The target is a DUF302 domain-containing protein from the Terrabacteria group, possibly a single domain of it.

Target sequence: MFHYTVSTTKSLDEAIAALGGALKERSFGVLWELDMASKLHEKGVDYNGSFRVLEVCNPKVAKEVLEHNDLAGYFLPCKIVVYTDKNGSNQIGLTNPTALMSLVGDEKLSAIATDIEKTLKEAIDAAR

The starting design is a 90-residue minibinder: DEDEEFDRIMRKIERKAKEKGFPPAVIIRLLQLGTLAYFLIDGGMSADDIVKILRFYLDEMSKQFGVSEDELFEIFDDSGLFDFLEELDQ

Modelled complex:
């Protein structure tokens, strides 16, 4: 399974704020946020939806992963999306680290990805 | 269902990329982009606009990894990703 997605009754701003708090409690920080509509407007694409991308990281885990295997840098930082779907329901989605890490064939990285994914799913569940 | 079909498409992307000899780094990025496309179509972006976004990212990948943008795009097309997005686009 390549994603984990849950709905929320919170506004996008409220969900992002709750997610930031839940991530901080679990030693993850939001490195930066992309507003997809603003980004696409810069490229001449007219998109009127609400879609945010958050890049999240636990710095200690990131350091351990990158020191162990350079390939780990291709799936870090982890991405969480917060968006309004076409039915008007707000969503929080994660690209599952475990689905990507299997390509590297590294047992230590697979174990770390499992722990990251569990932690990020817990933060998402707490924020929803 | 949609998640099951999406999973099959993503596994086709992985398989075709491996058959072309692309390194794990390129394959990982293709799967990240396929997942982003799935989120974007659910977020109400048109299939046509998603293709434009994917082209932008594939151009960046081509520069970063020294691989053909057209070959990467062909992997998405041959795996059925674009047809799937059009089906989900109202």
């Amino acid at each position: 399974m390549f994603h984990y997605t849950v709905s929320t009754t919170k506004s996008l701003d409220e969900a992002i704020a709750a997610l930031g708090g839940a991530l901080k409690e679990r030693s993850f920080g939001v490195l930066w946020e992309l507003d997809m509509a603003s980004k696409l407007h810069e490229k001449g694409v007219d998109y009127n939806g609400s879609f945010r991308v958050l890049e999240v990281c636990n710095p200690k885990v990131a350091k351990e992963v990158l020191e162990h295997n350079d390939l780990a840098g291709y799936f870090l930082p982890c991405k969480i999306v917060v968006y309004t779907d076409k039915n008007g329901s707000n969503q929080i989605g994660l690209t599952n680290p475990t689905a990507l890490m299997s390509l590297v064939g590294d047992e230590k990285l697979s174990a770390i990805a499992t722990d990251i994914e569990k932690t990020l799913k817990e933060a998402i569940d707490a924020a929803r | 269902d949609e998640d099951e079909e999406f999973d099959r498409i993503m596994r086709k992307i992985e398989r075709k990329a491996k058959e072309k000899g692309f390194p794990p780094a390129v394959i990982i990025r293709l799967l990240q982009l396929g997942t982003l496309a799935y989120f974007l179509i659910d977020g109400g972006m048109s299939a046509d606009d998603i293709v434009k976004i994917l082209r932008f990212y594939l151009d960046e990948m081509s520069k970063q990894f020294g691989v053909s943008e057209d070959e990467l795009f062909e992997i998405f097309d041959d795996s059925g990703l674009f047809d799937f997005l059009e089906e989900l686009d109202q």

Every structure and outcome here is computed, and none comes from experiment.

The target's site includes a strand surface (His3, Thr5, Phe51, Val81, Tyr83), a greasy patch (Phe2, Tyr74, Phe75, Leu100, Leu103), and an edge running from Leu40 to Tyr47. The binder lays its second helix across the site, flanked by its first and third. Each variant makes swaps in the binder and is compared with the baseline, the best design so far.

Would F39M make predicted binding worse or better? Worse. The binder's Phe39, on the second helix, lies against the target's strands. Methionine keeps much of that contact but loses the target's Tyr83 and Leu94, suggesting that a flat ring fits better than a flexible chain.

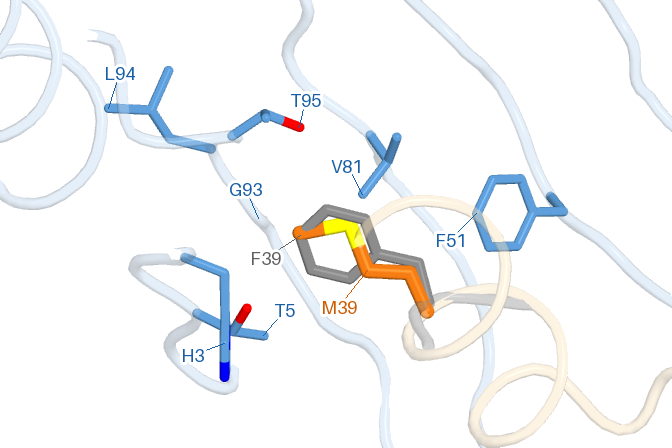
F39M near the target's His3, Phe51 and Val81, with the old side chain gray, the new one orange and target residues blue. Dashes in these pictures mark polar contacts in a single prediction; some don't hold up in repeat predictions, and the text doesn't count them.

Is F39N with I41Y a predicted improvement or a regression? A regression. The small, polar Asn39 no longer reaches the target's His3, Gly93 or Leu94. The binder's Tyr41 gains a hydrogen bond to the target's Lys86, but the binder's Leu88 loses its backbone bond to that residue.

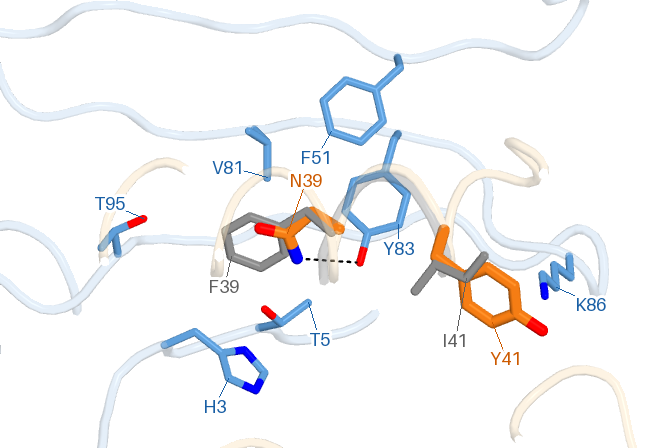
F39N and I41Y near the target's Phe51, Tyr83 and Lys86.

Which way does predicted binding move with R29Q, T35Y, D42W and Q64W? Sharply downward, with no reliable placement of the binder. Its Thr35 sat against the target's Thr95 and its Asp42 hydrogen-bonded to Tyr83, while the other two positions only grazed Tyr74. Large rings may crowd the interface, but no one swap can be blamed.

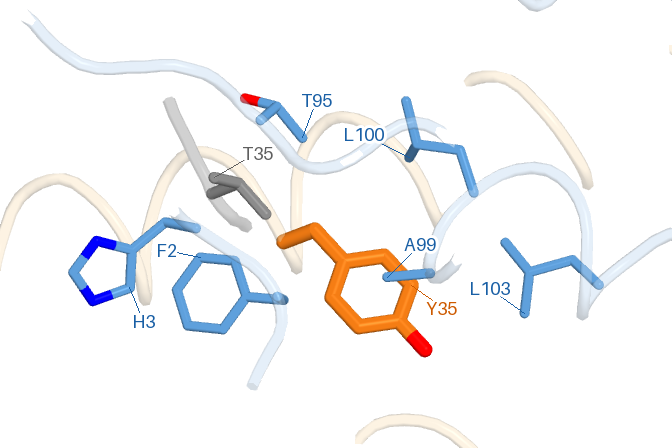
T35Y near the target's Thr95, Ala99 and Leu100.

With D42K, G43A and D89E, is the binder expected to become less sticky? No, stickier, and this becomes the baseline. Lys42 gives up the hydrogen bond to the target's Tyr83 but keeps the backbone bond to Lys86 and removes a negative charge beside Asp85. Ala43 adds a methyl against the target's Phe51 and Tyr83, while Glu89 only brushes Lys86. Less repulsion and closer packing may both help.

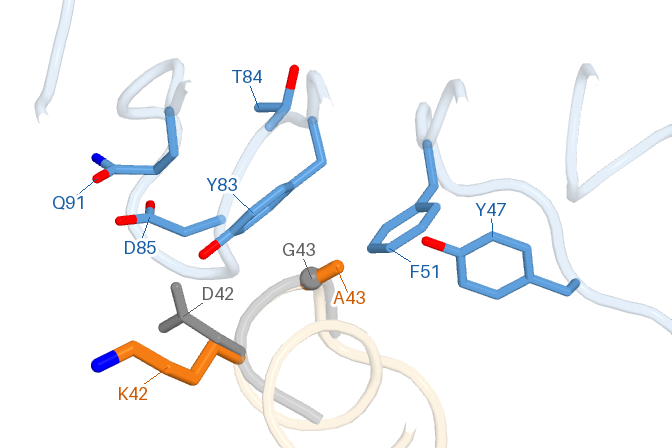
G43A and D42K near the target's Phe51, Tyr83 and Asp85.

How do E14F, F39N, K42R and M45E affect the computed favourability of binding? It drops steeply. Phe14 touches the target's Leu103 as glutamate did, but Asn39 retains only Phe51, Arg42 loses the backbone bond to Lys86, and Glu45, in a binder loop, lets go of Leu40. These losses probably add up.

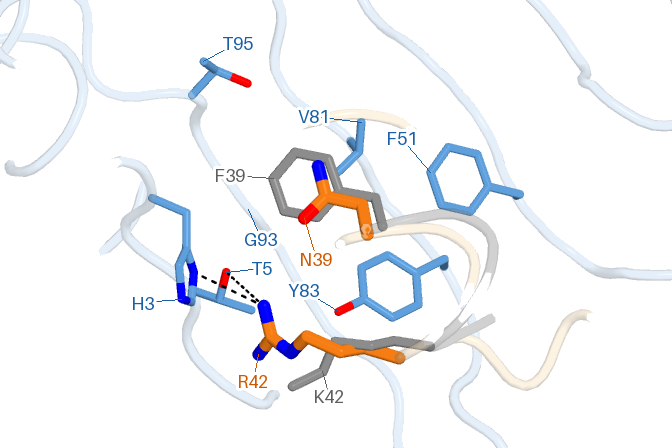
F39N and K42R near the target's His3, Phe51 and Tyr83.

Would D3I, Q32L, F39E and M45W leave predicted binding worse or better? Far worse, and the complex is too uncertain to read. The swaps remove side chains that hydrogen-bonded to the target's His3 and Tyr74 backbone, enlarge the residue beside Leu40, and put a charge where a ring met Phe51. Any of these could hurt.

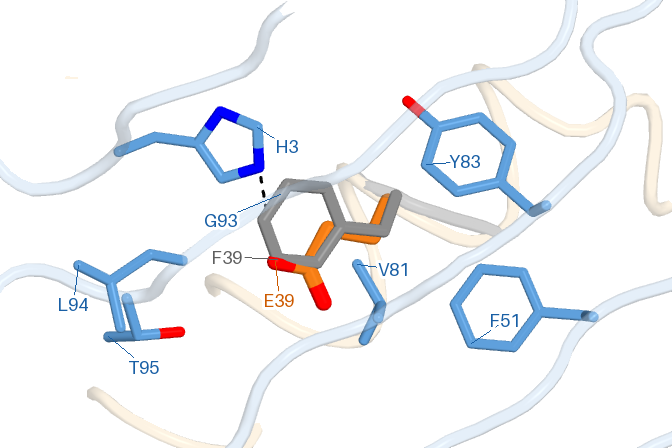
F39E near the target's Phe51, Val81 and Tyr83.

Is Q64D a predicted gain or a setback? Neither; it performs on par, so the baseline stays. Gln64, on the binder's third helix, only skimmed the target's Tyr74, and aspartate makes no lasting contact. Little seems to depend on this position.

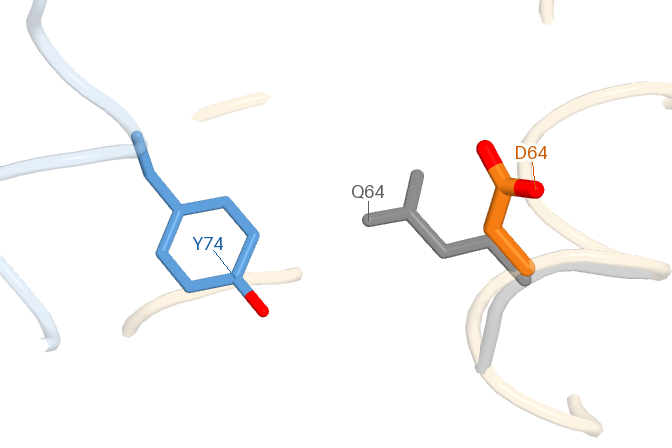
Q64D near the target's Tyr74.

Where do K18I, I27V, A43W and F56Y take predicted binding? Far downward, leaving no trustworthy arrangement. The binder's Lys18 and Ile27 bordered the target's Leu103, and its Phe56 met Lys43. Tryptophan may be too large for alanine's place against the target's Phe51 and Tyr83, though that swap is not tested alone.

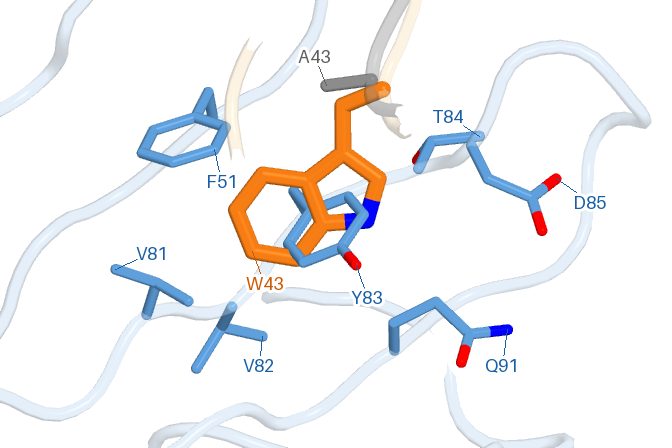
A43W laid onto the earlier design's pose, near the target's Phe51 and Tyr83.

Do Q32S, F39K, D49Y and F56V make the modelled binder less sticky? Yes, much less, and its position becomes uncertain. The swaps shorten side chains that reached the target's Tyr74 and Lys43 and add bulk beside Val45. Lys39 also brings a charge to a largely nonpolar surface, which is plausibly costly.

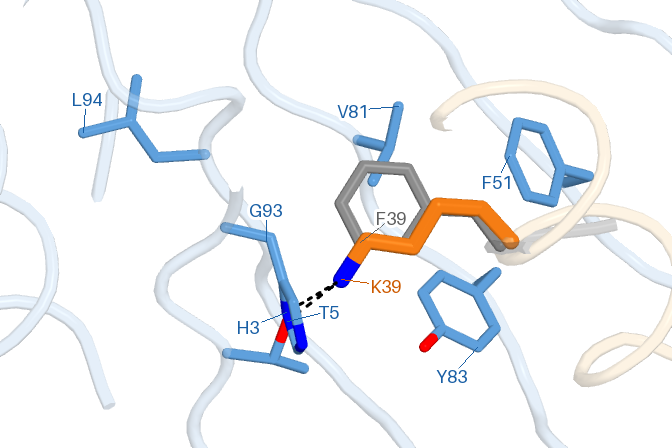
F39K near the target's Phe51, Val81 and Tyr83.

What happens to computed favourability with K18M, L31M, Q32R and F56M? It goes down. Met31 and Met56 keep their predecessors' partners, Met18 drifts from the target's Leu103, and Arg32 adds hydrogen bonds to the target backbone at Phe75 and Pro77. The binder's first helix loses some hold on the target's Met1 and His3, but the contacts do not clearly explain the decline.

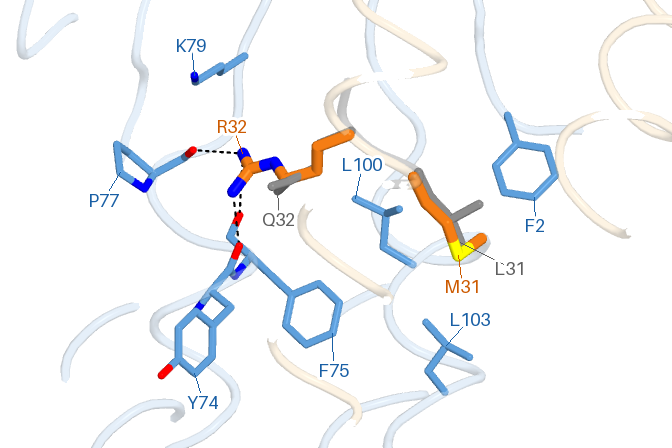
Q32R and L31M near the target's Tyr74, Phe75, Pro77 and Leu100.

Would F56W make predicted binding worse or better? Better, and it joins the baseline. On the binder's third helix, phenylalanine rested against the target's Lys43, and tryptophan reaches Val45 as well. This lone swap probably helps by covering more nonpolar surface at the site's edge.

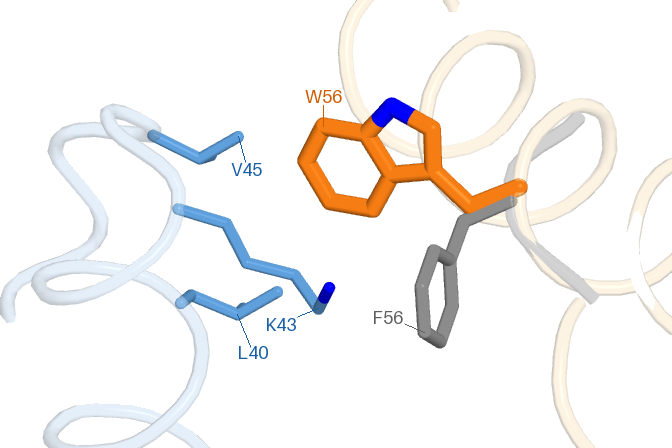
F56W near the target's Leu40, Lys43 and Val45.

Do M10E, Q32E, F39Q and L88V bring a predicted improvement or a regression? A large regression. Glu10 sets a charge against the target's Phe2, Glu32 loses the bond to the Tyr74 backbone, and Gln39 holds only Phe51 and Val81. Val88 preserves the backbone bond to the target's Lys86, so the other swaps look likelier causes.

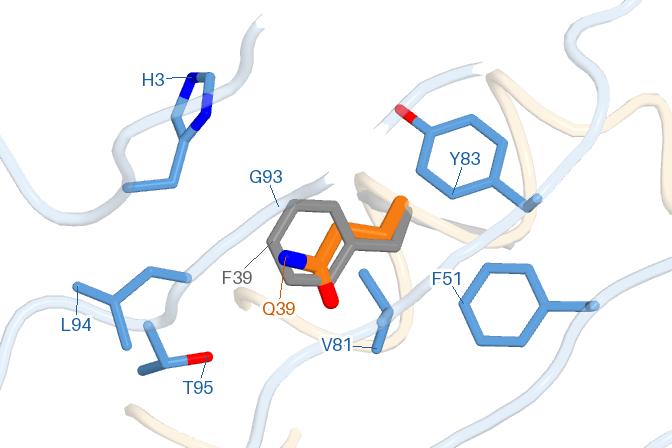
F39Q near the target's His3, Phe51 and Val81.

Which direction does predicted binding move with D7E? It stays about flat, and the swap is not kept. The binder's Asp7 touched the target's Met1, and the longer glutamate also reaches Phe2 and hydrogen-bonds to its backbone. The binder's Asp3 meanwhile loses its packing with the target's His3, perhaps offsetting the gain.

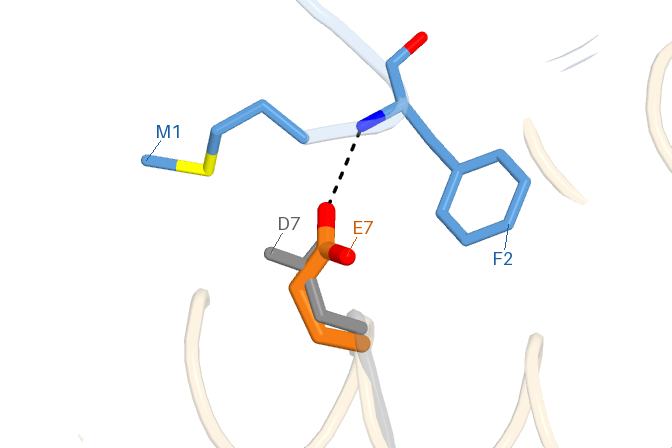
D7E near the target's Met1 and Phe2.

With M10K, F39H and M45L, is the binder expected to lose stickiness? Yes, a great deal, with no dependable binding position. The replaced residues met the target's Phe2, strand surface and Leu40, respectively. A charged lysine beside Phe2 may be a poor match, but the effects cannot be separated here.

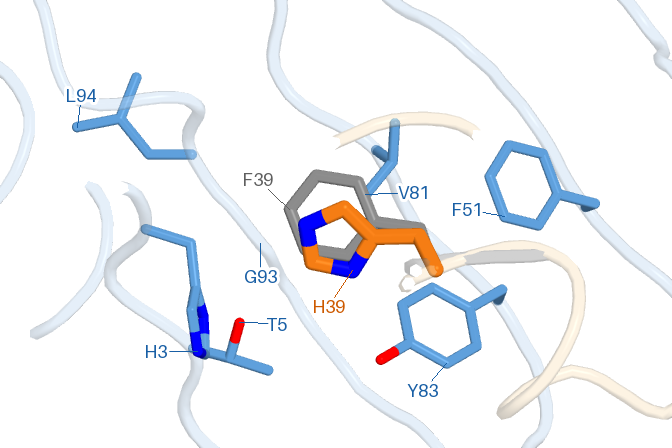
F39H laid onto the earlier design's pose, near the target's Phe51, Val81 and Tyr83.

How do D3Q, I27S, F39H and I53V affect computed favourability? It goes up, and all are carried forward. Gln3 keeps the hydrogen bond to the target's His3, while Ser27 and Val53 pull back from Leu103 and Leu40. His39 loses the target's Gly93 and Leu94 but keeps a ring against Phe51, Val81 and Tyr83 and hydrogen-bonds to Thr5. Histidine can evidently fit here, though its share of the gain is unknown.

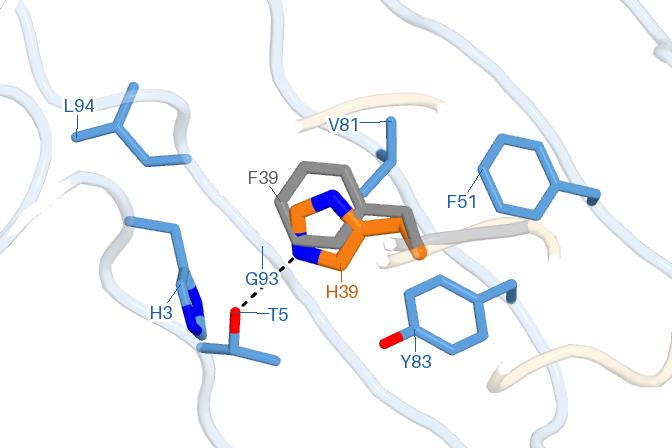
F39H near the target's Thr5, Phe51, Val81 and Tyr83.

Would Q32E and M45L make predicted binding worse or better? Better, and both enter the baseline. Glu32 trades its bond to the target's Tyr74 backbone for a salt bridge with Lys79, although the binder's Arg29 now sits near that lysine too. Leu45 keeps the target's Leu40 and Tyr47, and the binder's His39 shifts its hydrogen bond from Thr5 to Tyr83. The salt bridge, absent from the earlier Q32E variant, is a plausible contributor.

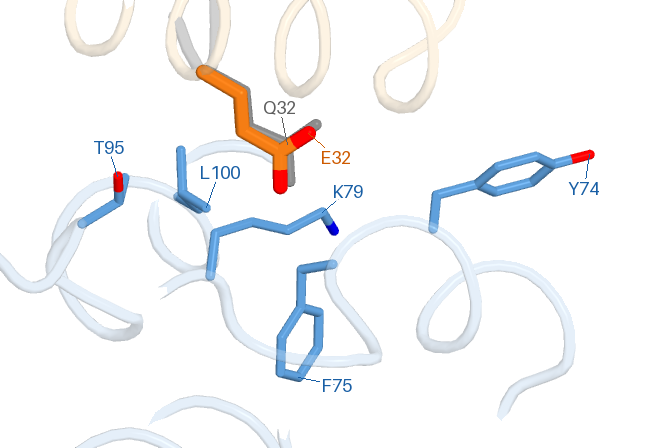
Q32E near the target's Tyr74, Lys79 and Leu100.

This variant is the best overall, predicted to bind far better than the start through a confidently modelled interface. It carries D3Q, I27S, Q32E, F39H, D42K, G43A, M45L, I53V, F56W and D89E.

Final sequence: DEQEEFDRIMRKIERKAKEKGFPPAVSIRLLELGTLAYHLIKAGLSADDIVKVLRWYLDEMSKQFGVSEDELFEIFDDSGLFDFLEELEQ

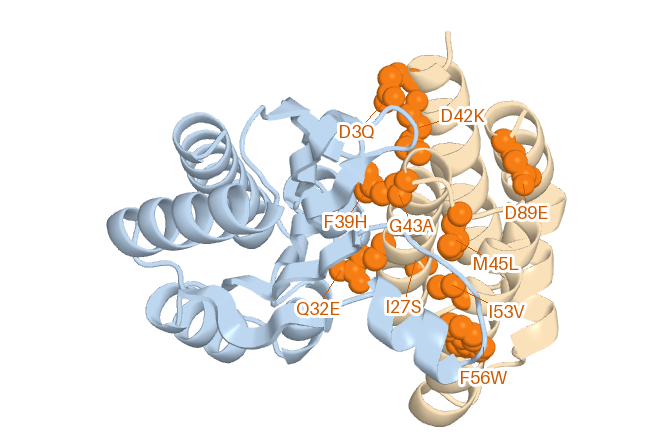
The final complex, with the target pale blue, the binder pale orange and side chains that differ from the start as orange spheres.

The predictions favor a second helix that presents a flat ring, histidine or phenylalanine, at binder position 39 against the target's Phe51, Val81 and Tyr83. Around it they favor a small alanine at 43, lysine at 42 near the target's Asp85, and glutamate at 32 facing Lys79. The binder's nonpolar Met10, Ile28 and Leu31 cover the greasy patch, while its Leu45 and Trp56 cover the edge around the target's Leu40. The clearest thing to avoid is a non-aromatic side chain at 39. Charges at 10 and bulky rings at 35, 42 or 43 also look unfavourable, though they appear only alongside other swaps.